# Substitutions in a minibinder against an ECF-type sigma factor

The binder covered a largely helical surface of mixed hydrophobic and charged residues on its target, an RNA polymerase ECF-type sigma factor from an Elusimicrobiota bacterium. All structures and binding effects were computed from models, not measured.

Target sequence: MSKEASISNPPILDPETWVDNYGNYLYNFALGRLRNRENAQNVVQETFLAALSARKNFSGKSTERTWLIGILKHKIIDAMRKSYREKPITDVKSDEEAIDQFFDRKTHMAKNMPSAWRLNPKEILENKEFWDTFKKCQEKLPQSARDAFTLREIEKISGKEICAILNITPSNFWVLLHRARLQLRQCLELNWFKDQENL

Starting minibinder, 81 residues: MRRRRRRRRRRRLRREFVPAWDEFFELSDELQEEDDDPTPEEYREALNKFIKKHRDKLTKNQVEFLKFLFKFFKGNLPPEE

This is the structural model for those sequences.
Amino acid sequence: MSKEASISNPPILDPETWVDNYGNYLYNFALGRLRNRENAQNVVQETFLAALSARKNFSGKSTERTWLIGILKHKIIDAMRKSYREKPITDVKSDEEAIDQFFDRKTHMAKNMPSAWRLNPKEILENKEFWDTFKKCQEKLPQSARDAFTLREIEKISGKEICAILNITPSNFWVLLHRARLQLRQCLELNWFKDQENL
Amino acid sequence: MRRRRRRRRRRRLRREFVPAWDEFFELSDELQEEDDDPTPEEYREALNKFIKKHRDKLTKNQVEFLKFLFKFFKGNLPPEE
Repeated sequence: MSKEASISNPPILDPETWVDNYGNYLYNFALGRLRNRENAQNVVQETFLAALSARKNFSGKSTERTWLIGILKHKIIDAMRKSYREKPITDVKSDEEAIDQFFDRKTHMAKNMPSAWRLNPKEILENKEFWDTFKKCQEKLPQSARDAFTLREIEKISGKEICAILNITPSNFWVLLHRARLQLRQCLELNWFKDQENL
Repeated sequence: MRRRRRRRRRRRLRREFVPAWDEFFELSDELQEEDDDPTPEEYREALNKFIKKHRDKLTKNQVEFLKFLFKFFKGNLPPEE
């Protein structure tokens, strides 16, 4: 019998540890997506409550962390849906204006050129400095363009569903997505591939 | 000397990165318009077909950038942690 035992082997879920083990991680994840401390705190709280209610439905096919992240992502999307209904996107600026505003605000990123940059693009995939640069560039995107890009390219949600979440038309979705891709490309050009002597 | 060589190399890689970035999203959008939710394997197959078709026009570095972008955006989640 056993016990450790009493919880058989393998362990399944241990709700008493969730806040200590995952609270800060889930909060920082939600804060990165929502950029609002109150909303981030609320979705983490909602995640733990929803996880408690659904714990009997846990299949054991994923880790506790992965399962909680899945619930959190759902709660983040719910919060985005509410936020965009309360404050709809009213002005989808042209690509040229978005690019100018991005450069005016973000041109002073740290001047640390990646010291280990190598020639081989395959090595870029494994280069932590490139991914750190990409994340910083992504964080500098305007909220709506960042949300459109993240939902489509990171969370792989359909364009139709994204339009419903962000409360926008398909035409406006494409504009936001194009803006995000252009701004990310230029940010990576400036902060990863840039020859300092050209500026 | 070493500084000038590194500078030329960075400029070449930048020139090859920009077209690969644009082409990746164009190909990705075409696939998502034709298939409502392509799998990572379907993206990989489409990428290989594209590379084979355009072998004479793509540089080795552009091919590697395309493979990198597909692996990052369509094969795995980005490293957040």

In each round, a script made substitutions in the best design so far, called the reference, and the variant was compared with it. Substitutions were carried forward only when the variant became the reference.

## Round 1: F25M

Binder F25, in helix 1, lay against target F149, E153 and R181. Replacing it with methionine greatly worsened predicted binding. The variant could not be placed with confidence, suggesting that a flexible hydrophobic chain was a poor substitute for the ring.

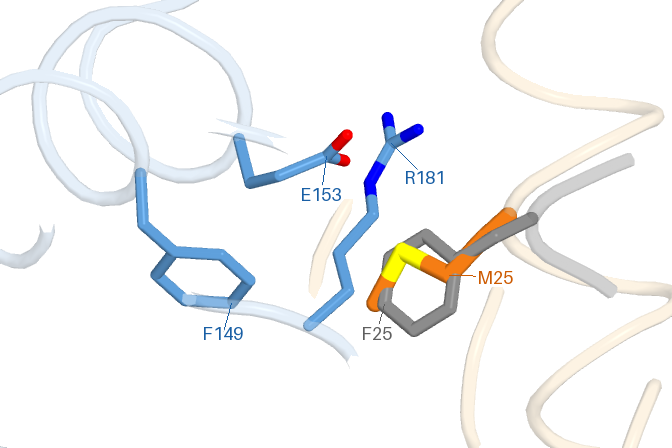
F25M is shown with the old side chain in gray, the new one in orange, and target F149, E153 and R181 in blue. Throughout, dashed lines are the polar contacts of just the one model drawn; only those that persist from model to model count as bonds in the text.

## Round 2: R10I

Binder R10, in helix 1, only grazed target F193 and K194. R10I shifted predicted binding favorably, and the variant became the reference.

The pose moved, with isoleucine settling against target L119, F193, Q196 and E197. Binder R6 gained hydrogen bonds to target Q196, although binder L13 and F65 lost contact with target F193. A branched nonpolar side chain probably suited the leucine and phenylalanine of this patch better than a charged one.

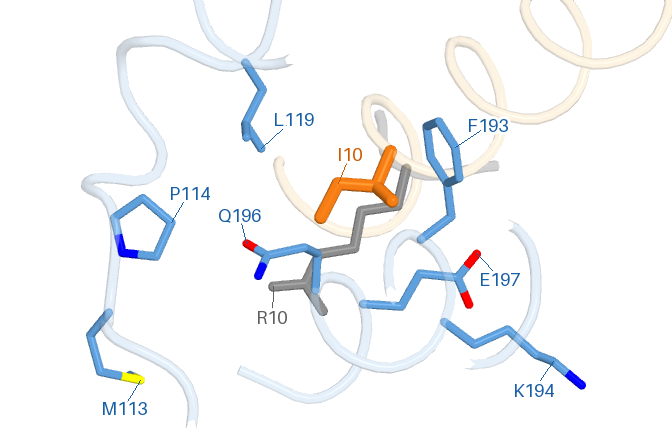
R10I is shown with target L119, F193, K194, Q196 and E197.

## Round 3: F17I and D22Y

In helix 1, binder F17 touched target F130, L188 and F193, while binder D22 formed a salt bridge with target R185. With F17I and D22Y, computed affinity fell sharply. No reliable pose emerged. Loss of the aromatic packing, the charge pair or both may have been responsible.

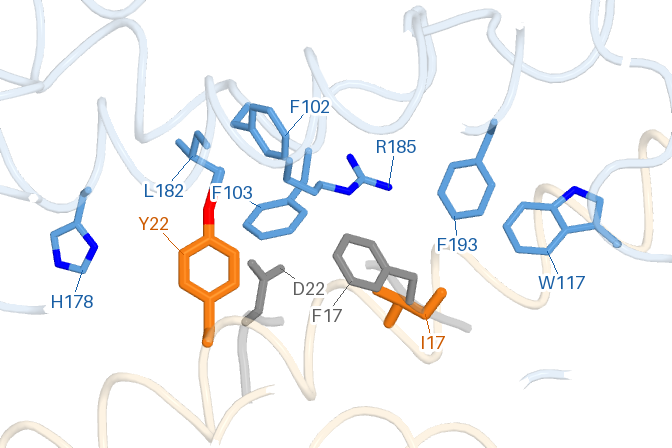
F17I and D22Y appear with nearby target residues, including R185 and F193.

## Round 4: D22E and F25D

Binder D22 paired with target R185, one helical turn from where binder F25 met target F149, E153 and R181. Together, D22E and F25D made modelled binding much worse.

Glutamate kept the salt bridge. The new aspartate paired with target R181 and hydrogen-bonded to target H178, but no longer reached F149 or E153. Polar bonds apparently could not replace the ring's packing, although the two substitutions were not separated.

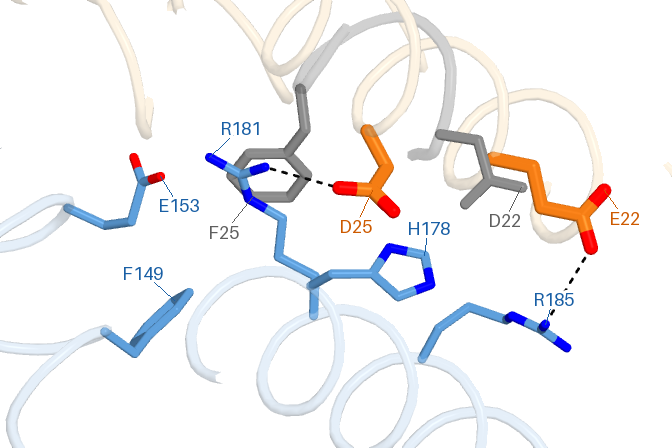
D22E and F25D are shown with target F149, E153, H178, R181 and R185.

## Round 5: L13S and F72M

Binder L13, in helix 1, touched target L119, N120, P121 and I124, and binder F72, in helix 3, met target W131 and F134. Placed in the reference, L13S and F72M caused a large unfavorable shift in predicted binding. The variant's placement was uncertain. Either substitution could have removed important hydrophobic packing.

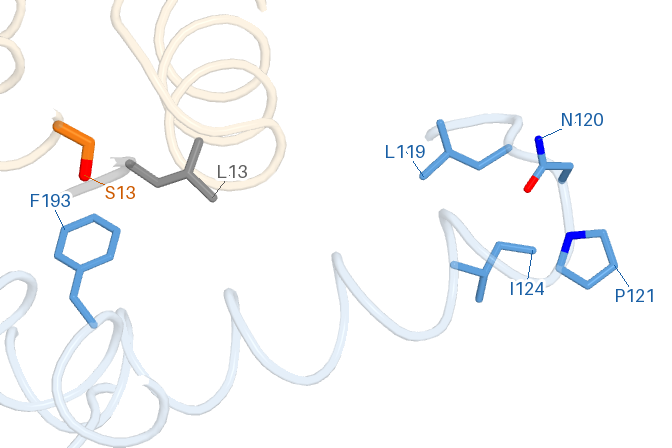
L13S appears with target L119, N120, P121, I124 and F193.

## Round 6: F25Q

The ring of binder F25 spanned target F149, E153 and R181. When the binder was modified by F25Q, its predicted affinity fell steeply. Of those target residues, glutamine kept only R181, to which it hydrogen-bonded. Taken with the methionine and aspartate variants, this suggested a site that prefers a broad aromatic face.

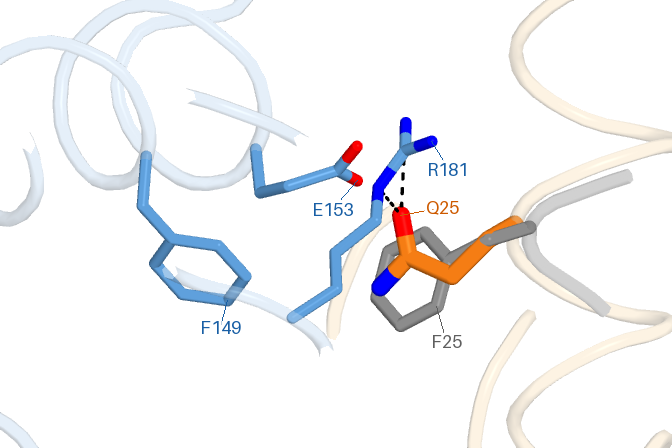
F25Q appears beside target F149, E153 and R181.

## Round 7: L13F and E81R

Binder L13 rested on target L119, N120, P121 and I124, whereas the binder's terminal E81 had no lasting contact. L13F with E81R greatly worsened computed binding.

Phenylalanine reached target F193 but lost N120 and P121, and arginine only brushed the target. Binder R6 and I10 also lost contacts. The larger ring may have disturbed the seating of helix 1, though its effect was not isolated.

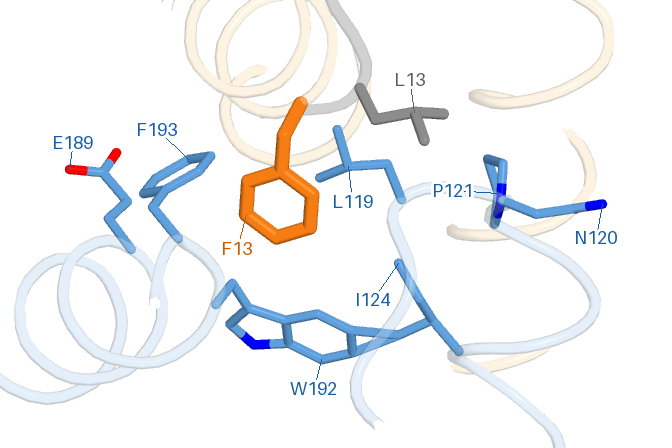
L13F is shown with target L119, N120, P121, I124 and F193.

## Round 8: R14D and D29N

In helix 1, binder R14 lay against target E189 and F193 and paired with E197. Binder D29 formed salt bridges with target R152 and R181. Introducing R14D and D29N shifted predicted binding very unfavorably.

No dependable pose was found. Reversing one charge and neutralizing the other probably removed salt bridges that outweighed the original like-charge approaches to target K194 and E153.

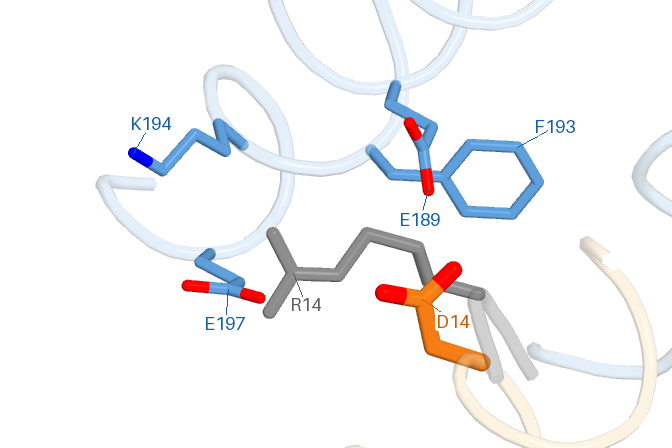
R14D is shown with target E189, F193, K194 and E197, with the variant overlaid on the reference pose.

## Round 9: N61Q

Binder N61, in helix 3, touched target P121. With N61Q, modelled affinity fell. The longer amide still touched P121, while binder R11 lost a salt bridge to target E197. The local contacts did not explain the decline.

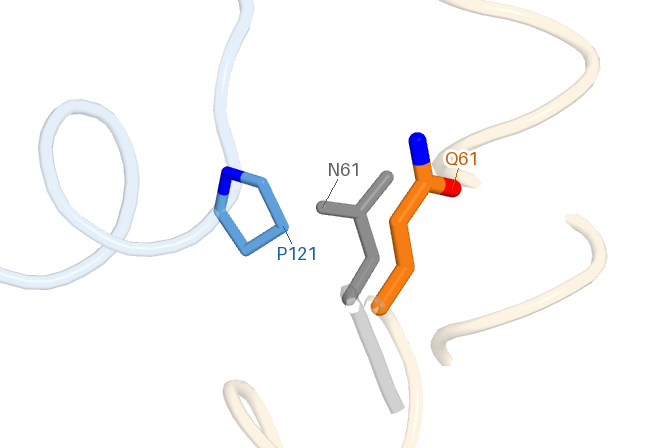
N61Q appears beside target P121.

## Round 10: R7H and F73I

Binder R7, in helix 1, touched target E197. Binder F73, in helix 3, lay against target F134, F149, E153 and I154. R7H and F73I together worsened predicted binding.

Histidine contacted target D195 instead, and isoleucine kept only target F134 and E153. Reduced hydrophobic coverage at position 73 was a plausible cause, but R7H may also have contributed.

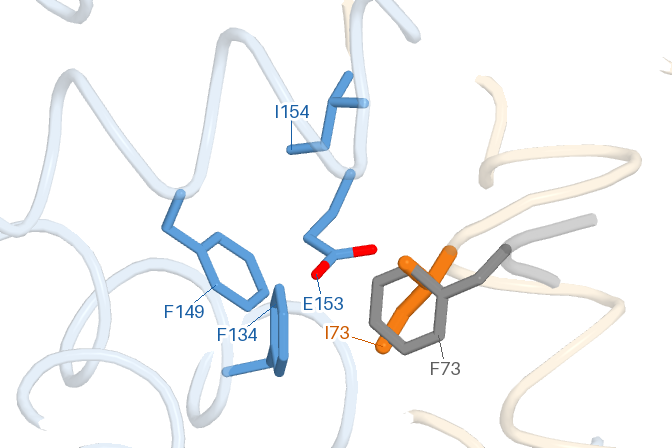
F73I is shown with target F134, F149, E153 and I154.

## Round 11: F72I

Binder F72 met two target aromatics, W131 and F134. F72I, placed in the reference, shifted computed binding unfavorably. Isoleucine retained W131 but lost F134, and binder R6 lost its hydrogen bonds to target Q196. The shorter side chain probably covered this aromatic patch less well.

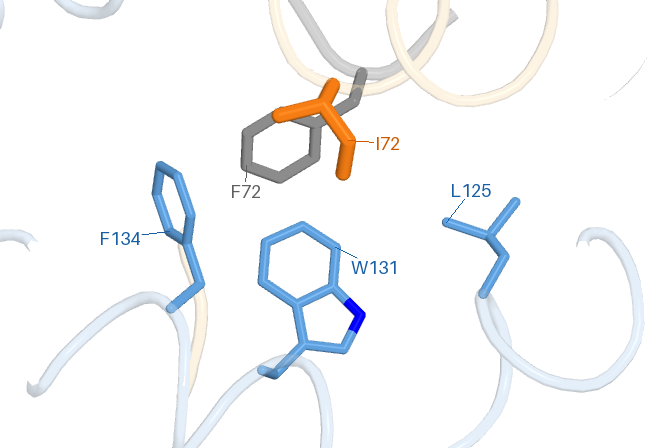
F72I appears with target L125, W131 and F134.

## Round 12: F17M and E80D

Binder F17 contacted target F130, L188 and F193, while binder E80, in the terminal loop, had no stable partner. With F17M and E80D, predicted affinity dropped sharply.

The pose changed, and methionine kept only target F193. Because the new aspartate also lacked a stable partner, loss of the ring was the likelier cause, though neither substitution was tested alone.

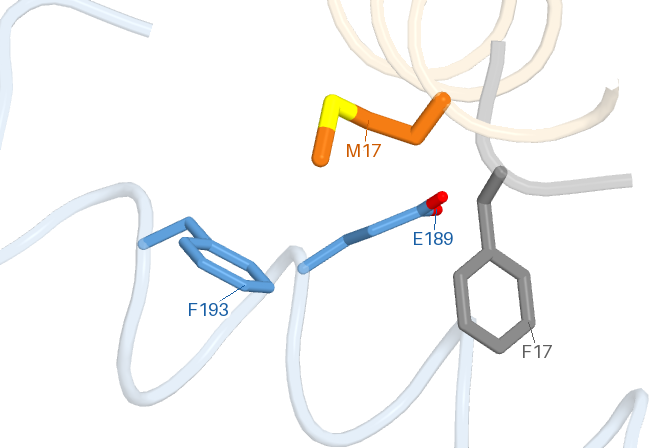
F17M is shown with target E189 and F193, with the reference binder overlaid on the variant's pose.

## Round 13: Q32R and F68L

Binder Q32, in helix 1, hydrogen-bonded to target R152, and binder F68, in helix 3, touched target L125. Q32R and F68L improved predicted binding, and both joined R10I in the new reference.

Arginine hydrogen-bonded to the backbone of target R152 and I157, despite approaching the positive charge of R152. Leucine contacted target P121 and K122 as well as L125. Backbone bonding, a better aliphatic fit or both may have produced the gain.

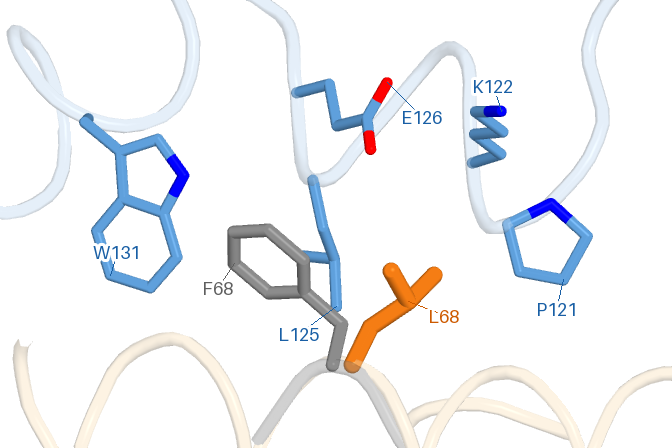
F68L appears with target P121, K122, L125, E126 and W131.

## Round 14: W21A

Binder W21, in helix 1, sat among target F134, L184, R185 and L188 and hydrogen-bonded to the backbone of R181. Introducing W21A caused a large unfavorable shift in modelled binding. Alanine made no persistent contact, presumably because a methyl group could supply neither the indole's bulk nor its hydrogen bond.

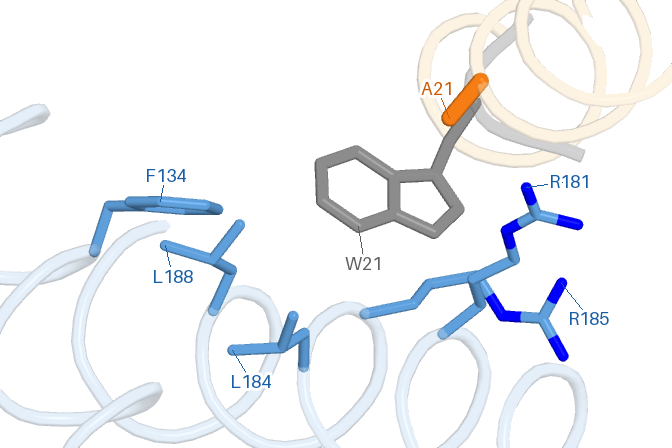
W21A is shown with target F134, R181, L184, R185 and L188.

## Round 15: F72Y

Binder F72 now lay against target L125, E126 and W131. With F72Y, predicted affinity held roughly steady, and the reference was retained. Tyrosine kept L125 and W131, lost E126 and hydrogen-bonded to the L125 backbone. The ring apparently preserved enough packing, while the hydroxyl brought no clear benefit.

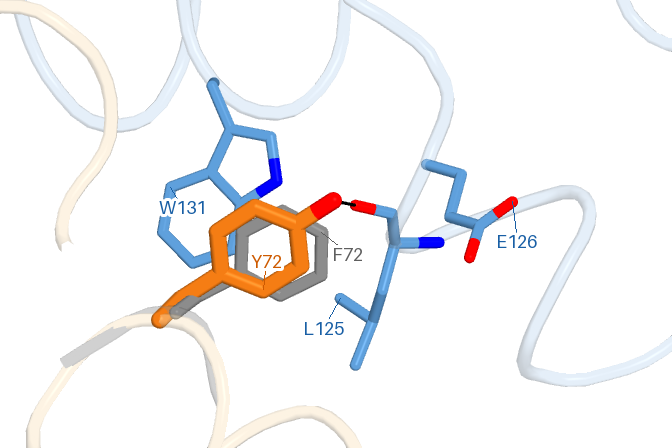
F72Y appears beside target L125, E126 and W131.

## The design with R10I, Q32R and F68L

The best design carried R10I, Q32R and F68L. Its predicted binding was far better than that of the starting minibinder, and its interface was modelled with confidence.

Final sequence: MRRRRRRRRIRRLRREFVPAWDEFFELSDELREEDDDPTPEEYREALNKFIKKHRDKLTKNQVEFLKLLFKFFKGNLPPEE

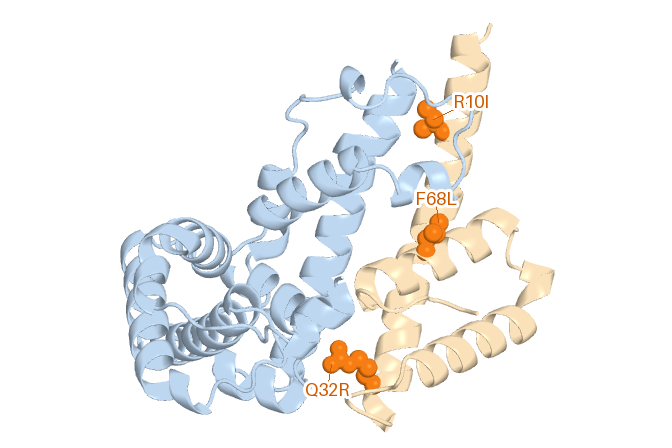
The final complex is shown with the target in pale blue, the binder in pale orange, and the R10I, Q32R and F68L side chains as orange spheres.

The predictions favored a hydrophobic stripe along binder helix 1. The clearest preferences were for isoleucine over arginine at 10, facing target L119 and F193, a bulky tryptophan at 21, and phenylalanine at 25, facing target F149 and R181. Paired substitutions gave less direct support to binder L13 and F17, and to the salt bridges of binder R14, D22 and D29.

In helix 3, the predictions favored an aromatic ring at 72 against target W131, asparagine over glutamine at 61 and, less certainly, phenylalanine at 73. Leucine at 68 was favored in combination with arginine at 32. The changes to avoid, according to the models, were replacing the rings at 17, 21, 25, 72 and 73 with nonaromatic side chains and removing charges that complemented the target.